# A minibinder against the aromatic loops of flavodoxin

A phenylalanine sits in a loop of this flavodoxin, a bacterial electron carrier, between a lysine-rich stretch and a short, largely hydrophobic helix. A 94-residue minibinder was varied against this site. All structures and effects came from computational prediction, and none was confirmed by experiment.

Target: MKTIIVYESTHHGNTKKLVDAIAAAHHVAIIDVTAAARADLSQYETIGIASGVAFGKLYAASEAFVAEGLPEGKNVFFLYTCGKDSGKYADKVSALAEQKNCRVLGVYGCLGYDTYGPFRFIGGIAKGHPNSEDVAQAVAFVGNILKNK

Starting binder: MTKIKMKIEKLDNGNLALVLKVEDDVDLEEVKKAIVEFYLFVIDNDFSFDDGVPMFVIIEFDDGEEFEPSWDGFNSDEELDEFFEKLKEKVKNR

Predicted structure:
Amino acid sequence: MKTIIVYESTHHGNTKKLVDAIAAAHHVAIIDVTAAARADLSQYETIGIASGVAFGKLYAASEAFVAEGLPEGKNVFFLYTCGKDSGKYADKVSALAEQKNCRVLGVYGCLGYDTYGPFRFIGGIAKGHPNSEDVAQAVAFVGNILKNK
Amino acid sequence: MTKIKMKIEKLDNGNLALVLKVEDDVDLEEVKKAIVEFYLFVIDNDFSFDDGVPMFVIIEFDDGEEFEPSWDGFNSDEELDEFFEKLKEKVKNR
């Protein structure tokens, strides 16, 4: 299964930490979301989208990529990092992917140190995340995706 | 002792709003704390919004004047900063 992960990460590097560990453990390519907008992704069977969360949404470039840049008819999966998990942050982008005849294979979310929006008033939330267990779970999640096509 | 009272209201559009009842000498750090509490409440109660979690915040002064600097709510750091700059000026002029 030829796989690429399109990622968008902020100054804290939460999402990059997950994606780097996944690429070290599995045979997957990675690409920054801004570079993905100019890339031909037609050769990949499976496309992961990895982003942080702010104000209840994935970051803007990641949402735009799913809406506008994601090729039709692909297998997709989502990864996100957040300060406080609602369990629903990938619902909108999953629906968008399905409208493009993509198949959503799974969603993984974990905590990440978050100083965006109101959390900056308390010096952030979820400090110390993603921790080693969060990263190991992300690696295992993608391993299962790659096995269970 | 407490110069701020908070309540959460449901707007006609289905979004939640934080309503803060304040005195003219309100401590803006208390407003920040209330906004953090509101944000966590919205997240914990699994409210689903197509456009994320827009923050609707209304300040009510003792004389009944309402201050709502963003008609559409705010959902970015830039808008949050703008809210506090406008609020700071409003309180200063009371």
């Amino acid at each position: 299964m030829k796989t690429i992960i399109v990622y968008e990460s902020t100054h804290h590097g939460n999402t990059k930490k997950l994606v780097d560990a996944i690429a070290a453990a599995h045979h997957v390519a990675i690409i920054d979301v801004t570079a993905a907008a100019r890339a031909d992704l037609s050769q990949y069977e499976t496309i992961g989208i990895a982003s942080g969360v702010a104000f209840g949404k994935l970051y803007a470039a990641s949402e735009a990529f799913v809406a506008e840049g994601l090729p039709e008819g692909k297998n997709v999966f989502f990864l996100y990092t957040c300060g406080k998990d609602s369990g629903k942050y990938a619902d909108k982008v999953s629906a968008l992917a399905e409208q493009k005849n993509c198949r959503v294979l799974g969603v993984y979310g974990c905590l990440g140190y978050d100083t965006y929006g109101p959390f900056r008033f308390i010096g952030g939330i979820a400090k110390g995340h993603p921790n080693s267990e969060d990263v190991a779970q992300a690696v295992a999640f993608v391993g299962n995706i790659l096995k269970n096509k | 002792m407490t110069k701020i009272k908070m309540k959460i209201e449901k707007l006609d559009n289905g979004n939640l709003a934080l309503v803060l009842k304040v005195e003219d000498d309100v401590d803006l750090e208390e407003v920040k704390k209330a906004i953090v509490e509101f944000y966590l409440f919205v997240i914990d109660n699994d409210f689903s919004f197509d456009d994320g979690v827009p923050m609707f915040v209304i300040i009510e002064f003792d004389d009944g004047e309402e201050f709502e600097p963003s008609w559409d709510g705010f959902n970015s750091d830039e808008e949050l900063d703008e809210f506090f700059e406008k609020l700071k000026e409003k309180v200063k002029n009371r």

That phenylalanine is the target's Phe55. In the starting model, the binder's Tyr39, in helix 1, rested against it and hydrogen-bonded to its backbone, while both binder helices met the target's Pro118 and Phe121. Each variant was built on the working design, the best so far, and compared with it.

## The surfaces around the target's Phe121 and Phe55

K32L/D51Y changed helix 1's Lys32, which lay against the target's Phe121, and loop residue Asp51, which grazed the target's Lys57 and Lys92. According to the prediction, this variant bound far worse. No reliable pose emerged, so contacts could not explain the loss.

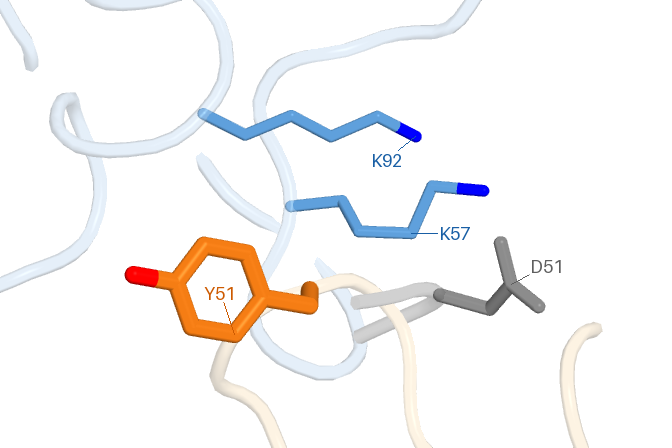
D51Y overlaid on the earlier pose near the target's Lys57 and Lys92, with the old side chain gray, the new one orange and target residues blue. Each close-up shows one of several predicted models, with close polar atoms joined by dashes; the text follows the consensus of the predictions, so the two can differ.

D46S/D51H/L80I altered Asp51 again, along with loop residue Asp46, salt-bridged to the target's Lys88, and helix 2's Leu80, which covered the target's Gly117, Pro118 and Phe121. One would expect about equally tight binding. Ser46 hydrogen-bonded to Lys88 through backbone, and His51 made no lasting contact. Ile80 reached the target's Phe55 as the binder's Tyr39 and Met55 left it, perhaps an even trade.

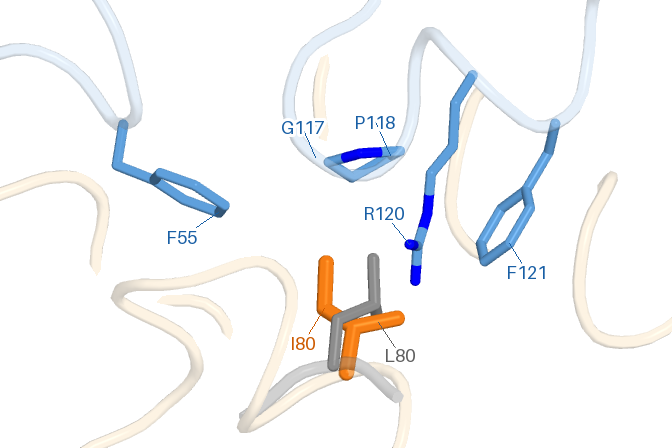
L80I with the target's Phe55, Gly117, Pro118 and Phe121.

F74H/N75S changed loop neighbors at the target's Phe55: Phe74 brushed it and Asn75 packed against it. Predicted binding deteriorated sharply. His74 only skimmed the target's Lys57, Ser75 loosened from Phe55, and the binder's Met55 and Leu80 lost packing. The loop may have needed its hydrophobic ring.

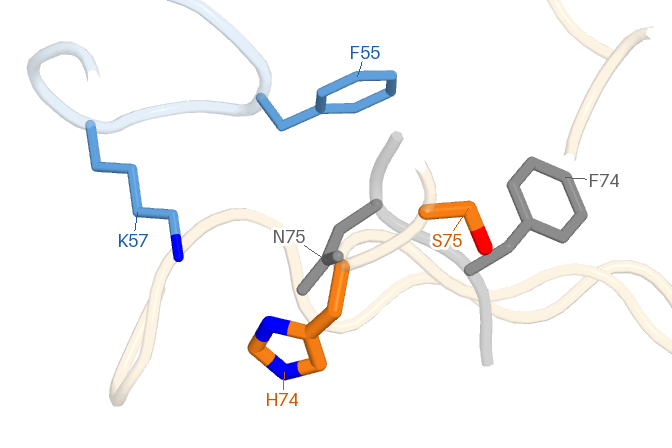
F74H/N75S with the target's Phe55 and Lys57.

K32Q/N75T revisited Lys32, on the target's Phe121, and Asn75, on its Phe55. Computed affinity held roughly steady. Gln32 kept the ring contact and Thr75 barely reached Phe55, suggesting that neither the lysine's charge nor close packing at 75 was essential.

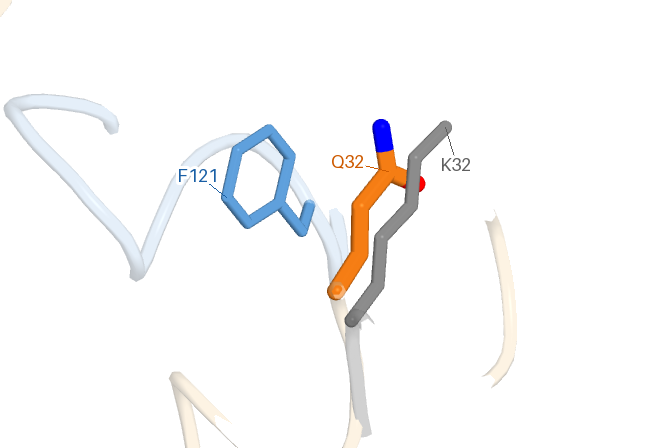
K32Q with the target's Phe121.

S76Q/D77E/L80F involved Leu80, the loop's Ser76, which grazed the target's Phe55, and helix 2's Asp77, which touched the target's Tyr116, hydrogen-bonded to Gly117 and paired with Arg120. With these edits, the predicted hold loosened drastically. The binder could not be placed confidently; enlarging three nearby side chains may have crowded the interface.

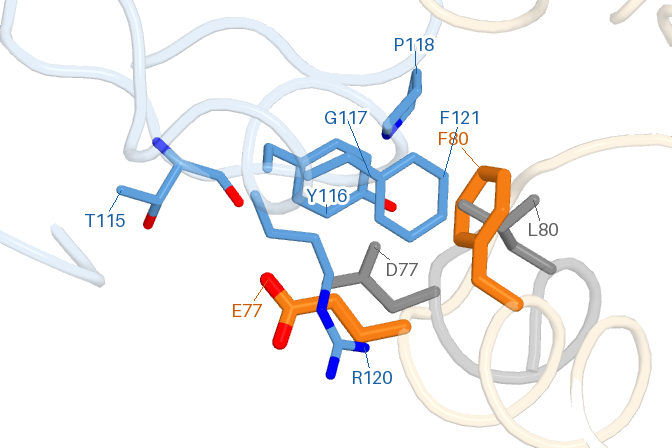
D77E/L80F with the target's Tyr116, Gly117, Pro118, Arg120 and Phe121.

## The lysine-rich edge and neighboring loops

D46E lengthened the binder's acid facing the target's Lys88. Modelled affinity about matched the working design's. Glu46 retained both packing and salt bridge, the flexible lysine presumably accommodating the extra methylene.

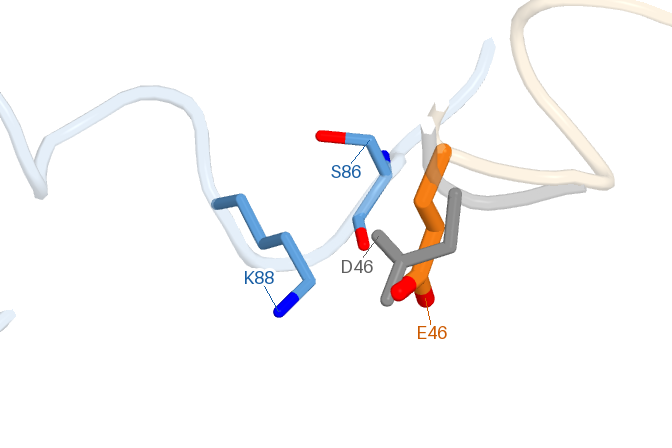
D46E with the target's Ser86 and Lys88.

I43Y/M55L/D81E replaced helix 1's Ile43, against the target's Lys84 and Ser86; the loop's Met55, against the target's Phe55; and helix 2's Asp81, paired with the target's Arg120. The prediction was for much weaker binding, without a dependable pose. The bulky tyrosine was a plausible cause, though it was never tested alone.

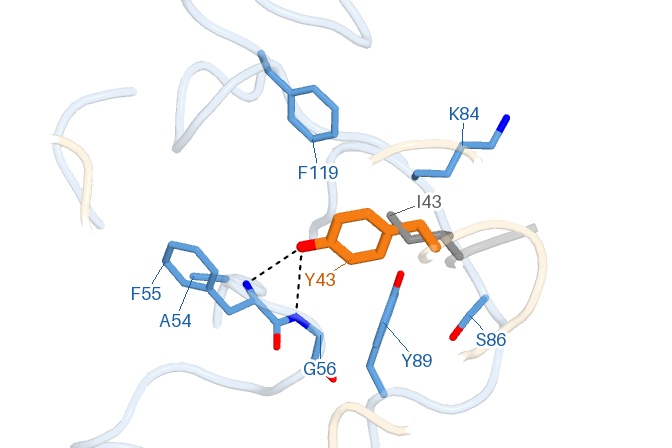
I43Y with the target's Phe55, Lys84, Ser86, Tyr89 and Phe119.

I35D/G52Q changed helix 1's Ile35, which rested on the target's Pro118, and loop residue Gly52, which skimmed target residues Phe55 to Lys57. One would expect a far weaker complex. Asp35 still met Pro118, Gln52 found no stable partner, and the binder's Val53 lost its backbone hydrogen bond to Phe55. Placing a charge against the nonpolar proline was probably costly.

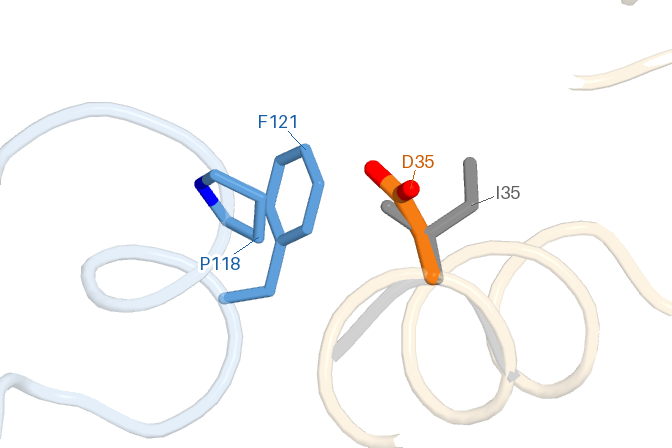
I35D with the target's Pro118 and Phe121.

G52W/N75Y put large rings at Gly52 and Asn75, both beside the target's Phe55. Binding declined in the model. Trp52 made no steady contact and Tyr75 only grazed Phe55, although the binder's Asp51 and Met55 gained packing on the target's Lys92 and Pro118, respectively. As with glutamine, losing glycine's backbone freedom may have hurt.

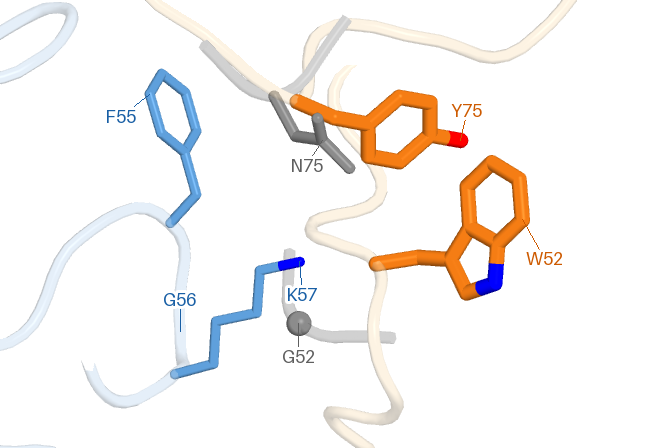
G52W/N75Y with the target's Phe55, Gly56 and Lys57.

D44N/W71E changed helix 1's Asp44, salt-bridged to the target's Lys84, and loop residue Trp71, which had no stable target contact. Predicted affinity rose, and this became the working design. Asn44 barely reached Lys84, Glu71 stayed uninvolved, and the binder's Ile43 and Asp77 shed some packing. The contacts did not explain the gain, but the salt bridge appeared dispensable.

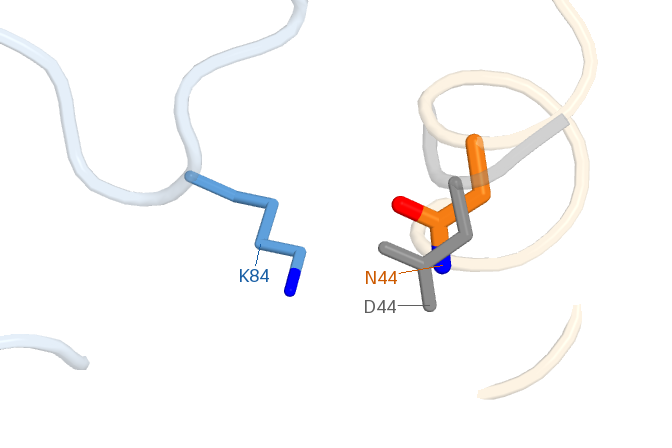
D44N with the target's Lys84.

E37K reversed the charge of helix 1's Glu37, which made no lasting target contact. With it, the modelled hold tightened, and the edit was kept. Lys37 also stayed clear of the target, but the binder's Phe49 settled onto the target's Phe55 and Gly56 as Val53 withdrew. The benefit was presumably indirect, through overall charge or loop placement.

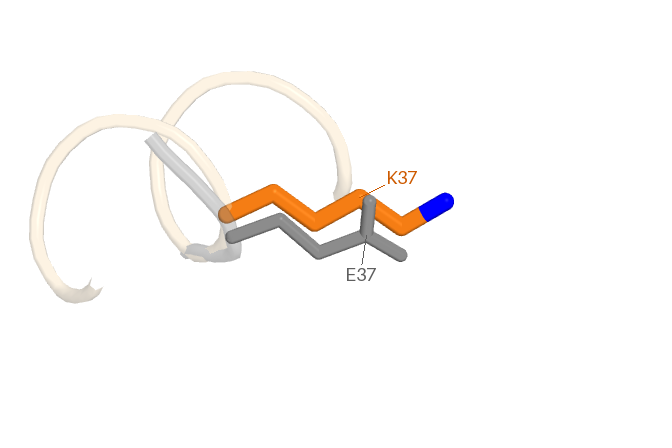
E37K, with no target residue close enough to be drawn.

D46L/P54S/D77N changed Asp46, against the target's Lys88; loop residue Pro54, without a steady contact; and Asp77, bound to the target's Tyr116, Gly117 and Arg120. Computed affinity increased, and all three edits were carried forward. Asn77 gave up the salt bridge, kept the bond to Gly117 and added a backbone hydrogen bond to Tyr116. Leu46 only brushed Lys88, and Ser54 remained uninvolved. However, the binder's Phe47 made a backbone hydrogen bond to Lys88, and Phe49 left Phe55 while gaining Ser86 and Lys88. A better-seated loop was plausible, but no edit could be credited alone.

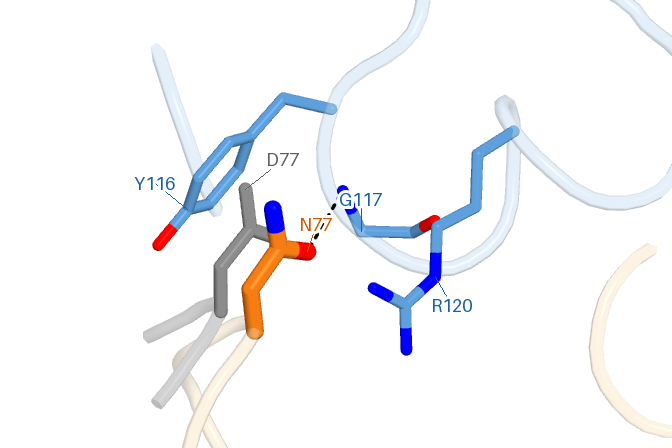
D77N with the target's Tyr116, Gly117 and Arg120.

## Hydrophobic packing across the site

L40W/L46W/F49Y enlarged helix 1's Leu40, on the target's Lys84 and Phe119; Leu46, near its Lys88; and the loop's Phe49, on its Gly56, Ser86, Lys88 and Tyr89. According to the prediction, binding was far poorer. Trp40 additionally reached the target's Ile125, but Trp46 made no stable contact and Tyr49 lost Gly56 and Tyr89. The added bulk may have unseated the loop.

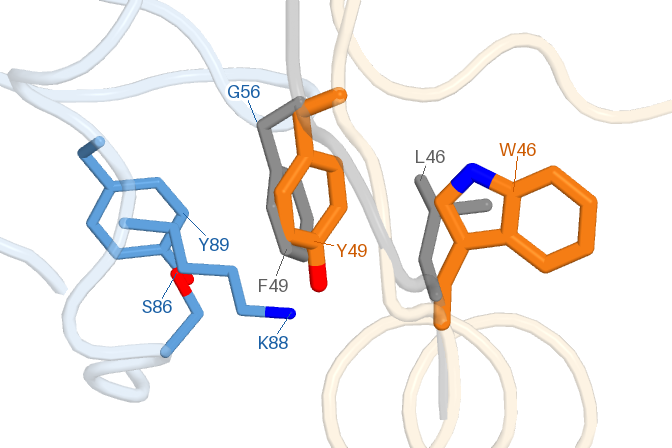
L46W/F49Y with the target's Gly56, Ser86, Lys88 and Tyr89.

L40G/E78D removed the Leu40 side chain from the target's Lys84 and Phe119 and shortened helix 2's Glu78, which grazed the target's Tyr116. One would expect weaker binding. Gly40 lost Phe119, Asp78 made no lasting contact, and the binder's Met55 left the target's Phe55. Glycine probably both opened a gap and destabilized the helix.

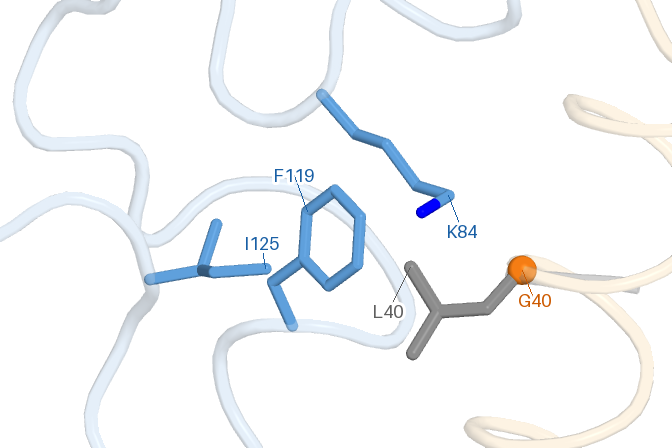
L40G with the target's Lys84, Phe119 and Ile125.

F47V/N77S/F84M changed the loop's Phe47 and helix 2's Asn77, hydrogen-bonded to the target's Lys88 and Tyr116/Gly117 respectively, plus helix 2's Phe84, on the target's Phe121. Predicted binding dropped steeply, leaving no trustworthy pose. Weakening three separate supports together may have been too much.

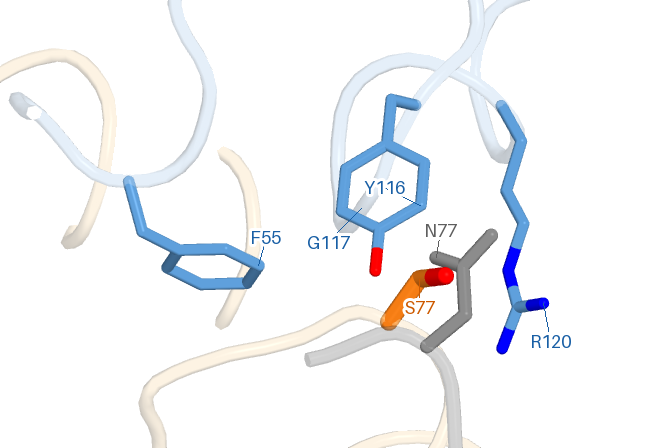
N77S overlaid on the earlier pose, with the target's Tyr116, Gly117 and Arg120.

K32L/L46D changed Lys32, on the target's Phe121, and restored the acid at Leu46, which brushed its Lys88. Computed affinity fell greatly. Leu32 still met Phe121, but Asp46 formed no salt bridge, and the binder's Phe49 lost the target's Gly56, Lys88 and Tyr89. The loop's new arrangement may have depended on leucine, although K32L had accompanied a large loss before.

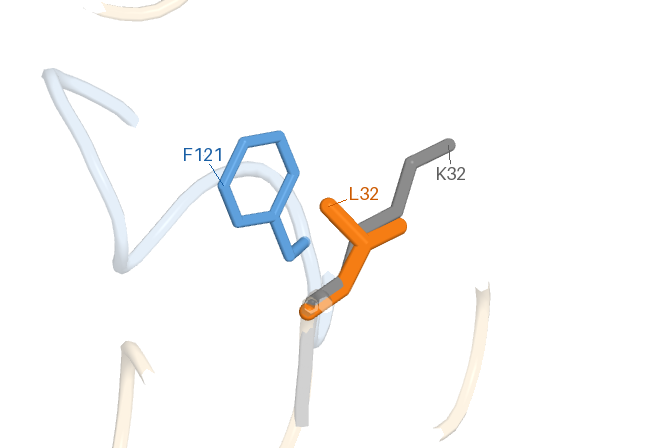
K32L with the target's Phe121.

K32V/F74M/L80Q replaced Lys32, on the target's Phe121; Phe74, by then packed on its Phe55; and Leu80, on its Gly117, Pro118, Arg120 and Phe121. The modelled hold loosened severely, and no pose was convincing. A polar amide likely suited Leu80's hydrophobic seat poorly, though the other edits could have contributed.

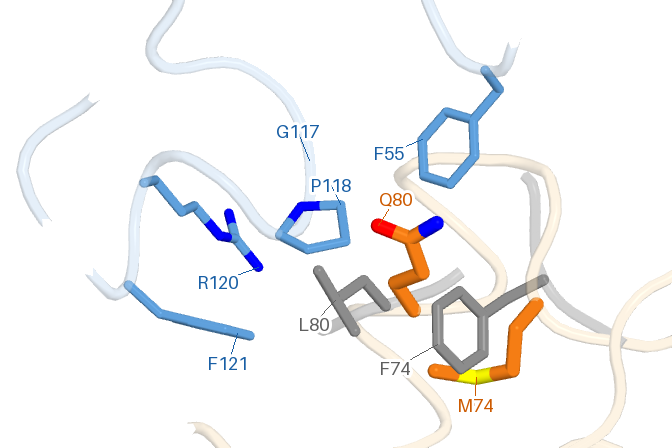
F74M/L80Q overlaid on the earlier pose, with the target's Phe55, Pro118 and Phe121.

V53T/M55L/F84Y changed the binder's loop residues Val53 and Met55, both now on the target's Phe55, and Phe84, on the target's Phe121. Predicted affinity decreased. All three kept their contacts, including the backbone hydrogen bond from position 53, so the cause was unclear; new hydroxyls against aromatic rings were one possibility.

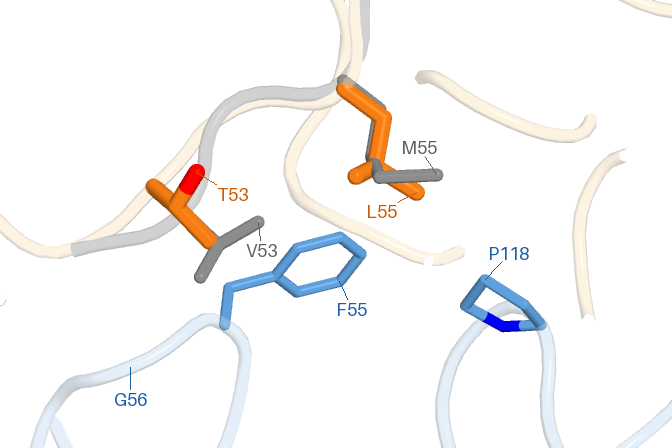
V53T/M55L with the target's Phe55, Gly56 and Pro118.

## The whole interface

The best design carried E37K/D44N/D46L/P54S/W71E/D77N and was predicted to bind far better than the start, with a confidently modelled interface.

Final binder: MTKIKMKIEKLDNGNLALVLKVEDDVDLEEVKKAIVKFYLFVINNLFSFDDGVSMFVIIEFDDGEEFEPSEDGFNSNEELDEFFEKLKEKVKNR

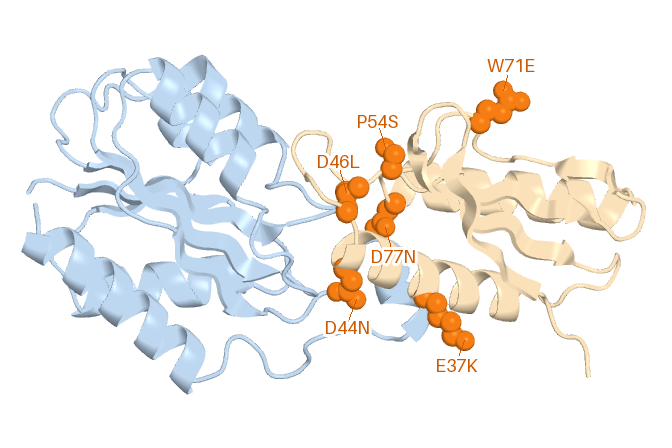
The final complex, with the target pale blue, the binder pale orange and side chains that differ from the start as orange spheres.

The predictions favored hydrophobic cover for the target's Phe55, Pro118, Phe119 and Phe121. On the binder, Ile35, Val36, Leu40, Leu80 and Phe84 covered the target's helix, while Tyr39, Val53, Met55 and Phe74 surrounded Phe55. Binder position 32 tolerated long polar side chains, whereas variants with leucine or valine there fared badly.

At the edges, the predictions favored Phe49 against the target's lysine-rich loop and hydrogen bonds involving backbone, from binder residues Tyr39, Phe47, Asp50, Val53 and Asn77. Asp81 kept its salt bridge to the target's Arg120, but acids at binder positions 44, 46 and 77 were dispensable despite their basic neighbors. The changes to avoid, mostly inferred from combined edits, were polar groups at 35 or 80, large rings at 40, 43 or 80, glycine at 40, and replacement of Gly52 or Phe74.